# Reading a Nanobody Interface on a Saposin-Type Domain

The target was a Saposin B-type domain-containing protein from Percomorphaceae, and the site on it posed a mixed chemical problem. Greasy side chains (Phe67, Leu80, Leu81, Leu85, Phe86) lay among polar or charged ones (Lys59, Glu63, Ser70, His75, His82). A binder had to cover the first group without stranding the second. All structures and binding outcomes described here are computational predictions, not laboratory measurements.

Target sequence: MLTDAEAITFCTLCLFIIKKLESLLPKNMTEDAIKKVMGEVCNLMPEHYKDQCDDFINKYGVEIVEFLLSSAAPHTICTLLHLCLFNEQPVPGLSLLLYS

The binder was a nanobody, which reaches its target mainly through three loops, CDR1 to CDR3. Its residues are numbered sequentially along the chain.

Starting binder sequence: QVQLQESGGGLVQAGGSLRLSCAASGTISGIRTTGWYRQAPGKEREFVAAILSNGGTYYADSVKGRFTISRDNAKNTVYLQMNSLKPEDTAVYYCAVLRLDSGGRRLESYWGQGTQVTVSS

Backbone model:
């Protein structure tokens, strides 16, 4: 459960994690490659978010692997999980914060 | 294009049950997930439950153990079985379908018109 230091939404957390995941994914997405990246992605998160990232991966990691194996582009995953509303576009400043 | 037909709403006593249906037609081959959302008067639309094409299911904490989402692939219909209904479950319930194109890059969303669920105390 997300607690304490920063109350962020599951949508925001998902978007951060997927961005880090994208930085690790190879162009040839095999099941083994995706599973390896899933085991490493939380190491790229800031220390304050590592526990939240671990909890997120424990809850949603299997579905994320399955979406990637079934050719869903990474940027669609948080909406496919119903964590972000469809057609939501971050405000320009917020988008730079979340994706940079 | 996906067309959605929602049904099953109504008035029910607290503790009762209802089953909502969401039948999909049209270009259904790319549907990846289907979800139920609800909106009570004066409140934001909130997530209720989702079922993924692989069969995985997810629920809001407020409905876990009381609501069950399921799918009949032969009818292209998703159901929300709502048991142990409470007055706070009163809302308009919306079915939402998320479809991906063949390349997996373009996400399309389709929403039903909504069905009213009213739970009397």
């Amino acid at each position: 459960m997300l607690t304490d230091a920063e109350a962020i939404t599951f949508c925001t957390l998902c978007l951060f994690i997927i961005k880090k995941l994208e930085s690790l994914l190879p162009k040839n997405m095999t099941e083994d490659a995706i599973k390896k990246v899933m085991g490493e992605v939380c190491n790229l998160m800031p220390e304050h978010y590592k526990d939240q990232c671990d909890d997120f991966i424990n809850k949603y990691g299997v579905e994320i692997v399955e979406f990637l194996l079934s050719s869903a582009a990474p940027h669609t995953i948080c909406t496919l999980l119903h964590l972000c509303l469809f057609n939501e576009q971050p405000v320009p400043g917020l988008s730079l914060l979340l994706y940079s | 294009q996906v067309q959605l037909q929602e049904s099953g709403g109504g008035l029910v006593q607290a503790g009762g049950s209802l089953r909502l249906s969401c039948a999909a037609s049209g270009t259904i081959s790319g549907i990846r997930t289907t979800g139920w959302y609800r909106q009570a008067p004066g409140k934001e639309r909130e997530f209720v439950a989702a079922i993924l094409s692989n069969g995985g299911t997810y629920y809001a904490d407020s409905v876990k153990g009381r609501f069950t989402i399921s799918r009949d692939n032969a009818k292209n219909t998703v159901y929300l079985q709502m048991n142990s209904l409470k007055p706070e479950d009163t809302a308009v319930y919306y079915c939402a379908v998320l479809r991906l194109d063949s390349g997996g890059r373009r996400l399309e969303s389709y929403w039903g018109q909504g069905t009213q669920v009213t739970v009397s105390s």

In the starting model, CDR1 met Ser70, Leu80 and His82, CDR2 ran along Tyr60, Glu63 and Phe67, and CDR3 covered the stretch from Ala72 to Phe86. Each mutant below was compared with the best design so far.

## Tyr60, Leu80 and Phe86

The first mutant combined Tyr58 to Ala in CDR2 with Ser109 to Pro in CDR3. Tyr58 had packed against the target's Tyr60 and Glu63 and hydrogen-bonded to Glu63; Ser109 had rested on Phe86. Following these swaps, the modelled complex showed severely impaired binding, and neither was kept. The model settled on no reliable pose, so the new contacts are unknown. Proline's rigidity may have disturbed CDR3, but the pair cannot show which swap did the harm.

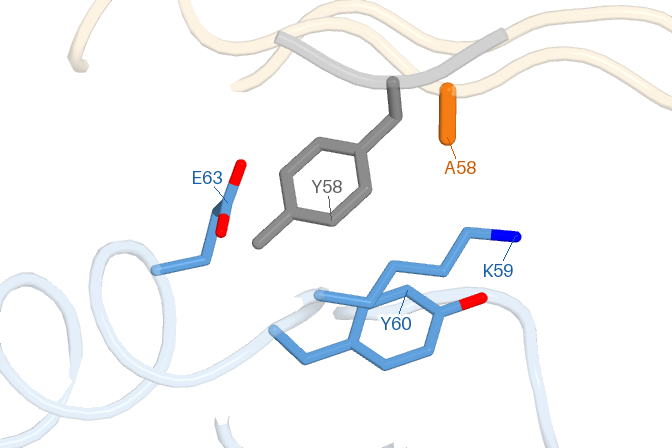
Binder swap Tyr58 to Ala, with the old side chain in gray, the new one in orange and target residues Lys59, Tyr60 and Glu63 in blue. Throughout, dashed lines are the polar contacts of just the one model drawn; only those that persist from model to model count as bonds in the text.

The next mutant paired Thr33 to Ser in CDR1 with Tyr58 to Ser. Thr33 had packed on Phe67 and Leu80 and hydrogen-bonded to His82 and to the backbone of Leu80; Tyr58 had the contacts just described. Per the model, binding moved upward relative to the best design so far, and both swaps were carried forward. Ser33 kept both hydrogen bonds but lost the packing, while Ser58 made no lasting contact. The contacts do not explain a gain, nor does this pair show which swap produced it.

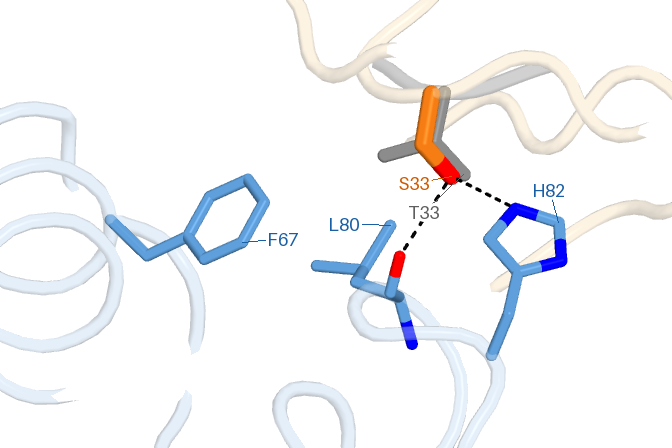
Binder swap Thr33 to Ser, beside target residues Phe67, Leu80 and His82.

Ser33 to Tyr was then tried with Leu107 to Arg. Ser33 held its two hydrogen bonds, and Leu107, in CDR3, packed on Thr79 and Leu80. Were the binder to take on both swaps, the predicted result would be a large loss of binding, so they were dropped. No dependable pose emerged. One plausible reason is that a charged arginine suits greasy Leu80 poorly, though the bulky Tyr33 may have done the harm.

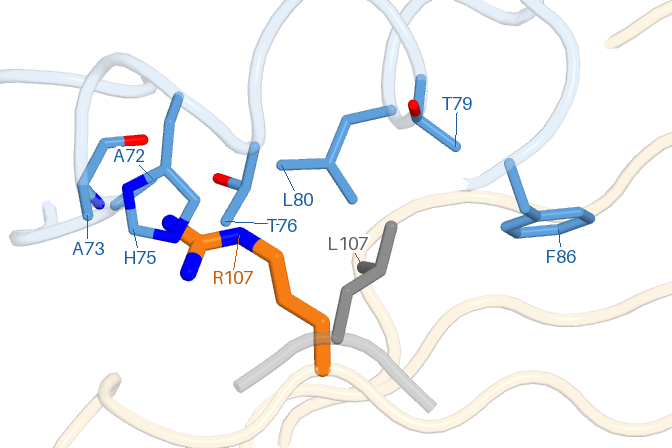
Binder swap Leu107 to Arg, laid onto the earlier design's pose, near target residues Ala72, Ala73, His75, Thr76, Thr79, Leu80 and Phe86.

## Glu63, Glu66 and His82

Asn54 to Thr in CDR2 came with Gly104 to Met in CDR3. Asn54 packed on Glu66, and Gly104 shared a backbone-to-backbone hydrogen bond with Ala73. With both installed, the binder was predicted to prove far inferior, and the best design so far stood. Thr54 packed on Glu63 and Glu66 and hydrogen-bonded to Glu63, but Met104 had no steady contact. Arg32 also lost its hydrogen bond to the backbone of Ser70, and Leu52 moved its packing from Phe67 to Leu81. The missing Ala73 bond may have mattered, though the two swaps were not separated.

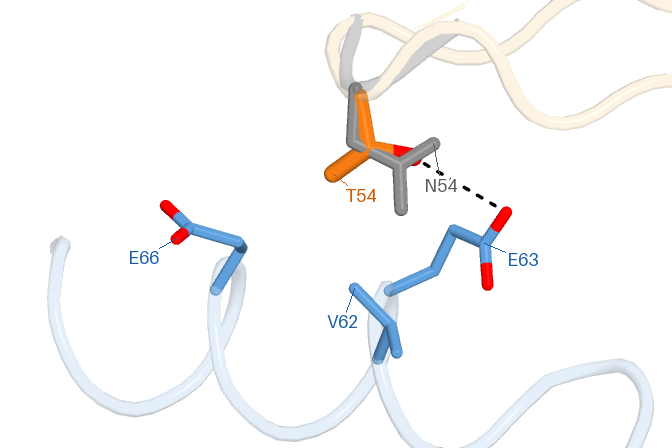
Binder swap Asn54 to Thr, with the old binder laid onto the new pose, near target residues Val62, Glu63 and Glu66.

Next, Ser33 to Thr was joined by Ser102 to Arg. Ser33 still had its bonds to His82 and the Leu80 backbone; Ser102, in CDR3, touched nothing steadily. When introduced together, these swaps impaired predicted binding, and neither was kept. Thr33 retained the hydrogen bonds and regained packing on Phe67 and Leu80, while Arg102 still found no partner. The contacts therefore leave the loss unexplained.

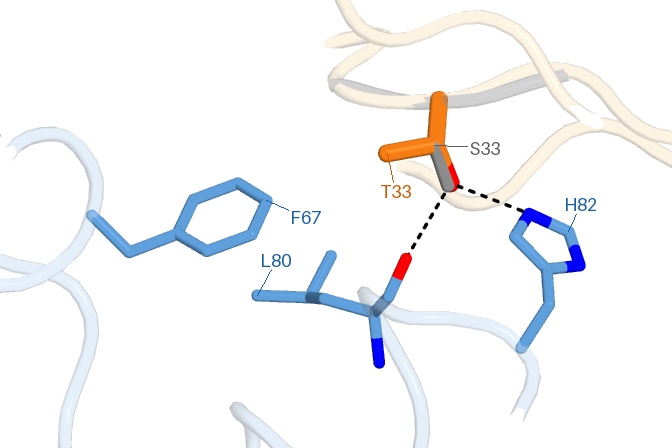
Binder swap Ser33 to Thr, with the old binder laid onto the new pose, near target residues Phe67, Leu80 and His82.

Another mutant carried Ser53 to Tyr in CDR2 and Ser109 to Lys in CDR3. Ser53 had no steady contact, and Ser109 now only grazed Phe86. The pair was expected to leave binding about as it was, and was not adopted. Tyr53 gained packing on Phe67 and a hydrogen bond to Ser70; Lys109 made only slight contact with Thr79 and Leu85. Extra contacts did not translate into a predicted gain.

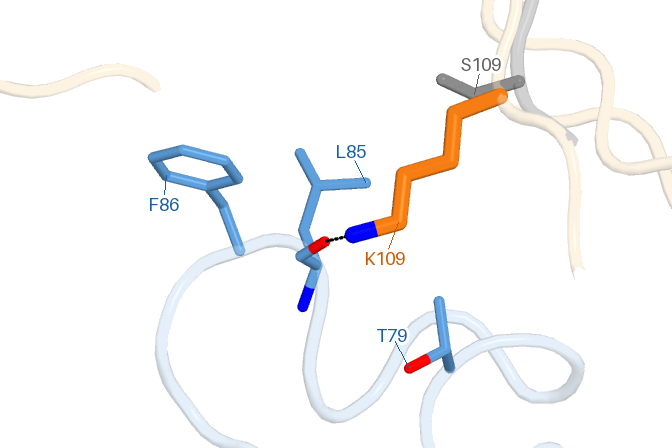
Binder swap Ser109 to Lys, near target residues Thr79, Leu85 and Phe86.

Ser33 to Asn was tested alone, replacing the serine bonded to His82 and the Leu80 backbone. Following this swap, the modelled complex showed severely impaired binding, and Ser33 stayed. Asn33 hydrogen-bonded to Glu63 and the Leu80 backbone, and its own backbone bonded to His82. But the whole pose shifted, and Arg32 lost its contacts with Ser70 and Leu80. The larger asparagine probably cost more through that shift than its new bond returned.

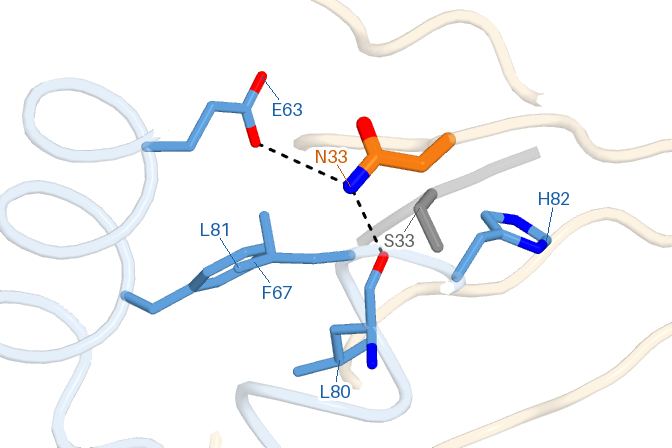
Binder swap Ser33 to Asn, near target residues Glu63, Phe67, Leu80, Leu81 and His82.

## Leu80 and the Lys59 edge

Leu98 to Phe, in CDR3, was also a single swap. Leu98 packed on Thr79, Leu80 and His82. Per the model, binding moved upward from the best design so far, and Phe98 was carried forward. It packed on the same three residues, while the binder's Leu107 added contact with Thr76. A larger, aromatic side chain probably covered this greasy patch more fully.

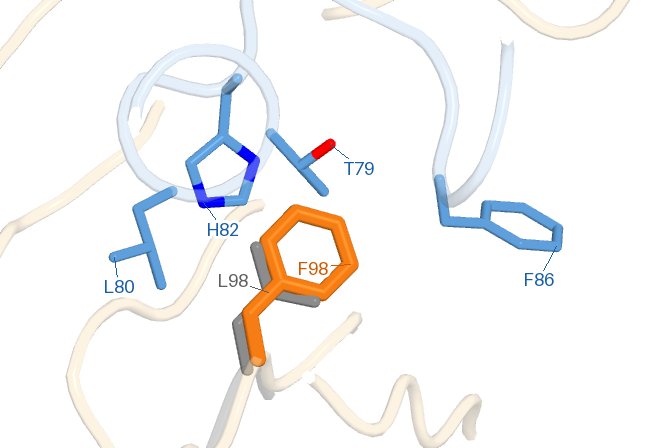
Binder swap Leu98 to Phe, near target residues Thr79, Leu80, His82 and Phe86.

Asn54 to Ser was combined with Ser58 to Tyr, which restored the starting residue. Asn54 packed on and hydrogen-bonded to Glu66; Ser58 touched nothing steadily. Were the binder to take on both, the predicted result would be an improvement in binding, and both were carried forward. Ser54 hydrogen-bonded to Glu63 instead. Tyr58 packed on Lys59, Tyr60 and Glu63 and bonded to the Lys59 backbone. The tyrosine's broad contact is a likely contributor, but the pair was not split.

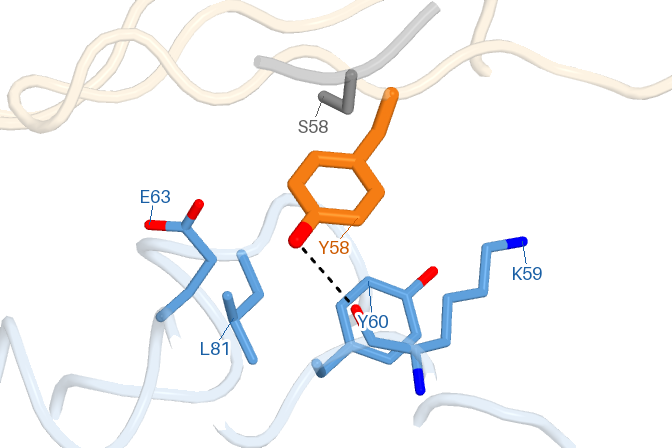
Binder swap Ser58 to Tyr, near target residues Lys59, Tyr60, Glu63 and Leu81.

Gly35 to Tyr changed a CDR1 position that only brushed His82. With it installed, the binder was predicted to prove far inferior, and Gly35 was retained. The model gave no trustworthy pose. Probably there was too little room for a large side chain where glycine had none.

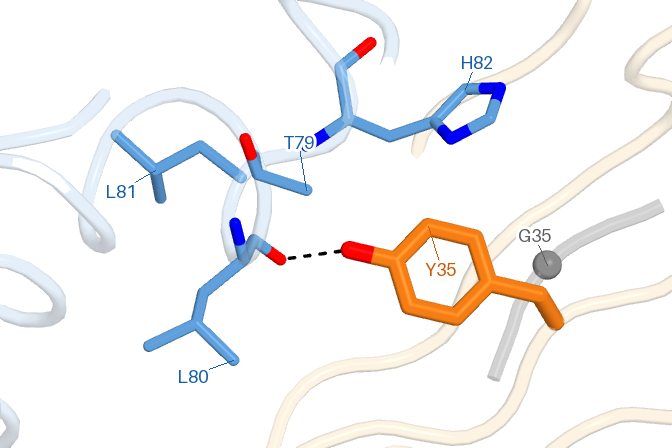
Binder swap Gly35 to Tyr, near target residues Thr79, Leu80, Leu81 and His82.

## From Ala73 across to Glu63

Ala50 to Ser in CDR2 accompanied Arg105 to Tyr in CDR3. Ala50 packed on His82; Arg105 packed on Ala73, and its backbone hydrogen-bonded to His75. Introduced together, they had almost no effect on predicted binding and were not adopted. Ser50 still packed on His82. Tyr105 kept the backbone bond and packed on both Ala73 and His75. That bond does not depend on the side chain, which may be why the position tolerated the change.

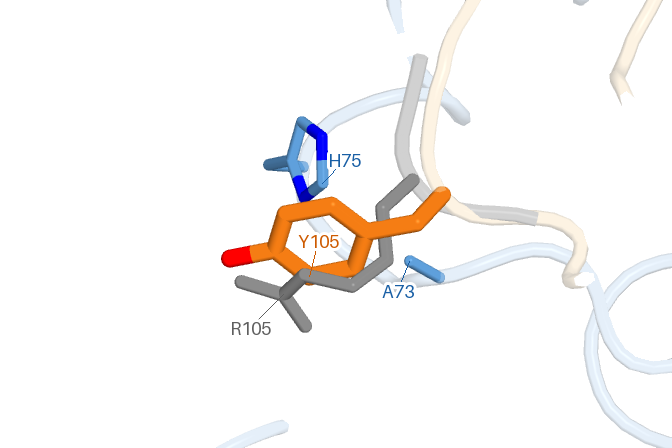
Binder swap Arg105 to Tyr, near target residues Ala73 and His75.

Ser53 to Val stood alone, at a CDR2 position that only skimmed Phe67. It was expected to leave binding about as it was, and Ser53 stayed. Val53 made the same faint contact, so its greasier side chain probably had little to act on.

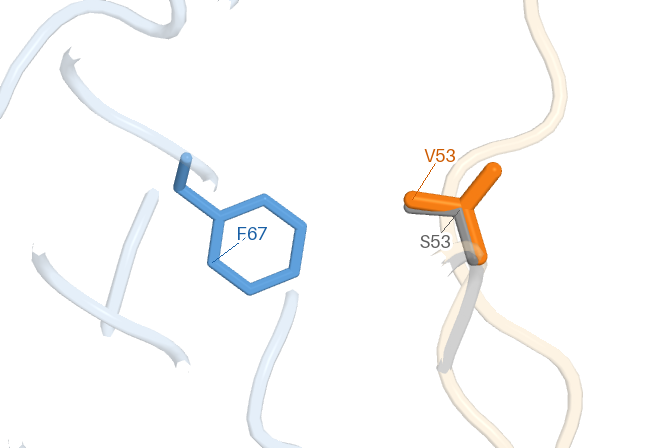
Binder swap Ser53 to Val, with the old binder laid onto the new pose, near target residue Phe67.

Tyr58 to Ser was next paired with Phe98 to Ile. Tyr58 had its contacts with Lys59, Tyr60 and Glu63, and Phe98 packed on Thr79, Leu80 and His82. Following these swaps, the modelled complex showed impaired binding, and both were rejected. Ser58 lost its steady contacts, while Ile98 packed on the same three residues. The lost tyrosine contacts are a likely cause, though the loss of Phe98's aromatic ring may have added to it.

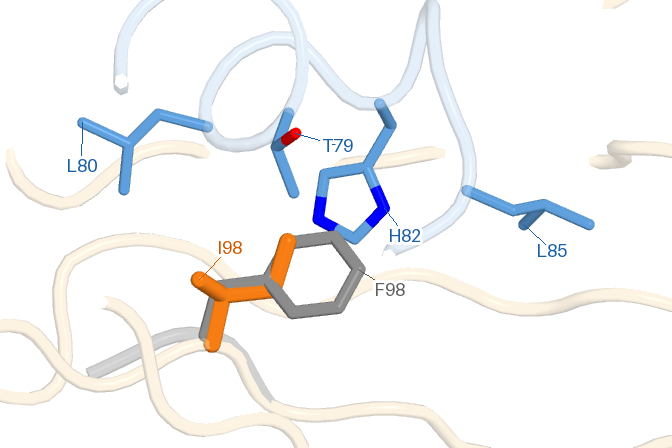
Binder swap Phe98 to Ile, near target residues Thr79, Leu80, His82 and Leu85.

Thr34 to His in CDR1 came with Gly56 to Lys in CDR2. Thr34 barely met His82, and Gly56 barely met Glu63. Per the model, binding moved neither clearly up nor down, and the best design so far was unchanged. The backbone of His34 hydrogen-bonded to His82, and Lys56 packed on oppositely charged Glu63, but Arg105 lost its packing on Ala73. That loss may have offset the gains.

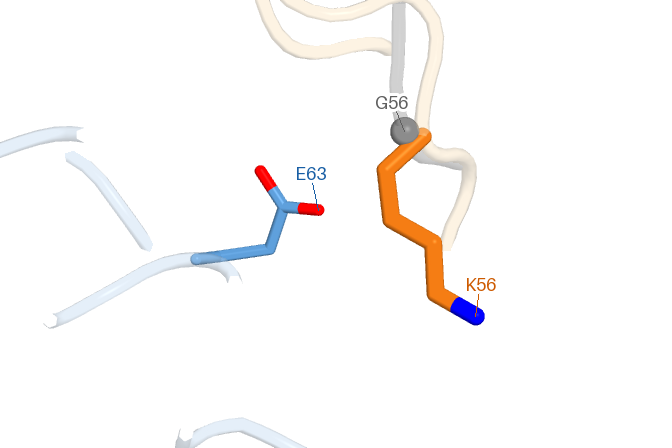
Binder swap Gly56 to Lys, near target residue Glu63.

## Ser70 and Phe67

Arg32 to Ser in CDR1 was tried with Ser54 to Asn. Arg32 hydrogen-bonded to Ser70, both side chain and backbone, and packed on Leu80; Ser54 bonded to Glu63. Were the binder to take on both, the predicted result would be a large loss of binding, so neither was kept. Ser32 touched nothing steadily, whereas Asn54 bonded to both Glu63 and Glu66. The short Ser32 could not replace the long arginine's contacts, a likely cause of the loss, though the pair was not split.

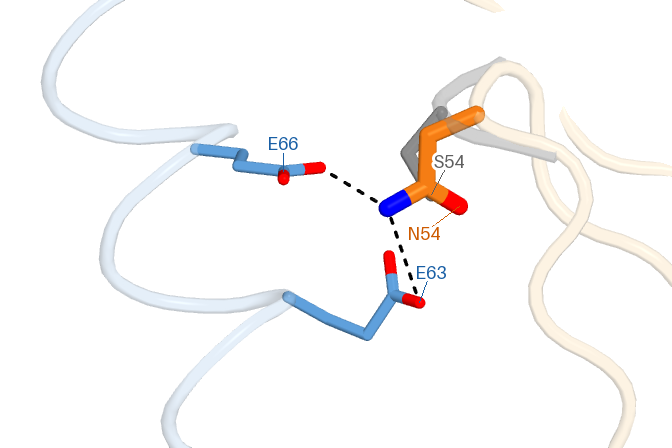
Binder swap Ser54 to Asn, near target residues Glu63 and Glu66.

Another mutant combined Ser33 to Thr with Leu52 to Tyr. Ser33 held its bonds to His82 and the Leu80 backbone; Leu52, in CDR2, packed on Glu63 and Phe67. With both installed, the binder was predicted to prove far inferior, and neither was adopted. No reliable pose was found. The bulkier Tyr52 may have fitted poorly, but the swaps were not separated.

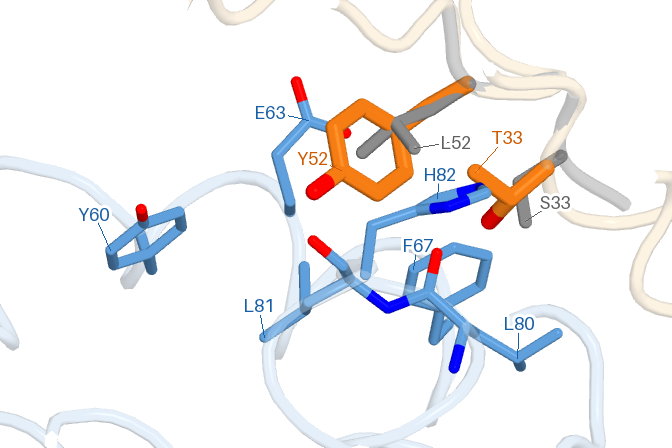
Binder swaps Leu52 to Tyr and Ser33 to Thr, laid onto the earlier design's pose, near target residues Tyr60, Glu63, Phe67, Leu80, Leu81 and His82.

The overall best design therefore carried Ser33, Ser54 and Phe98, with Tyr58 back as it began. It was predicted to bind far better than the starting binder.

Final binder sequence: QVQLQESGGGLVQAGGSLRLSCAASGTISGIRSTGWYRQAPGKEREFVAAILSSGGTYYADSVKGRFTISRDNAKNTVYLQMNSLKPEDTAVYYCAVFRLDSGGRRLESYWGQGTQVTVSS

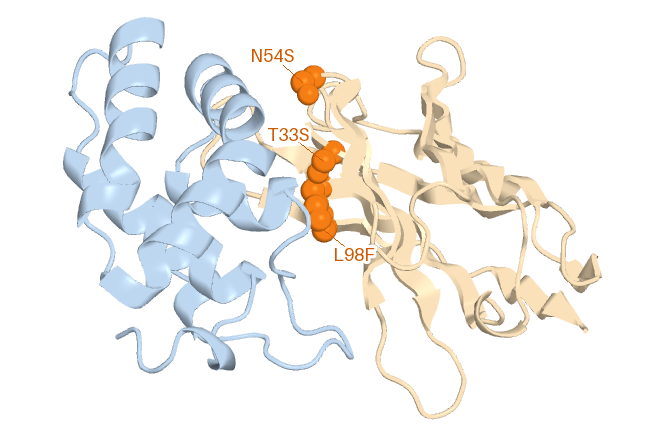
The whole final complex, with the target in pale blue, the binder in pale orange and the side chains that differ from the start as orange spheres.

## What this target wants from a binder

The predictions favor a large aromatic side chain at position 98, over Thr79, Leu80 and His82; Leu98 to Phe, tested alone, is the clearest evidence. They favor a small hydroxyl residue at position 33. Serine was the best seen there, asparagine alone was strongly disfavored, and threonine and tyrosine fared badly only in company with other swaps.

Arg32, reaching Ser70 and Leu80, and Tyr58, along Lys59, Tyr60 and Glu63, both look worth keeping. Yet serine at 58 also appeared in one improved pair, so its case is less settled. Serine at 54 is supported only as part of a pair. Leu52, Gly104 and Leu107 are best left alone, with the caution that their replacements were never tested singly.

Position 35 should stay small. Position 53 tolerated change without reward, as did 50 and 105 together, and 34 and 56 together. The broader lesson is to avoid bulk in tight places, to be wary of charge against the greasy patch, and not to count contacts as proof: several mutants gained them without any predicted benefit.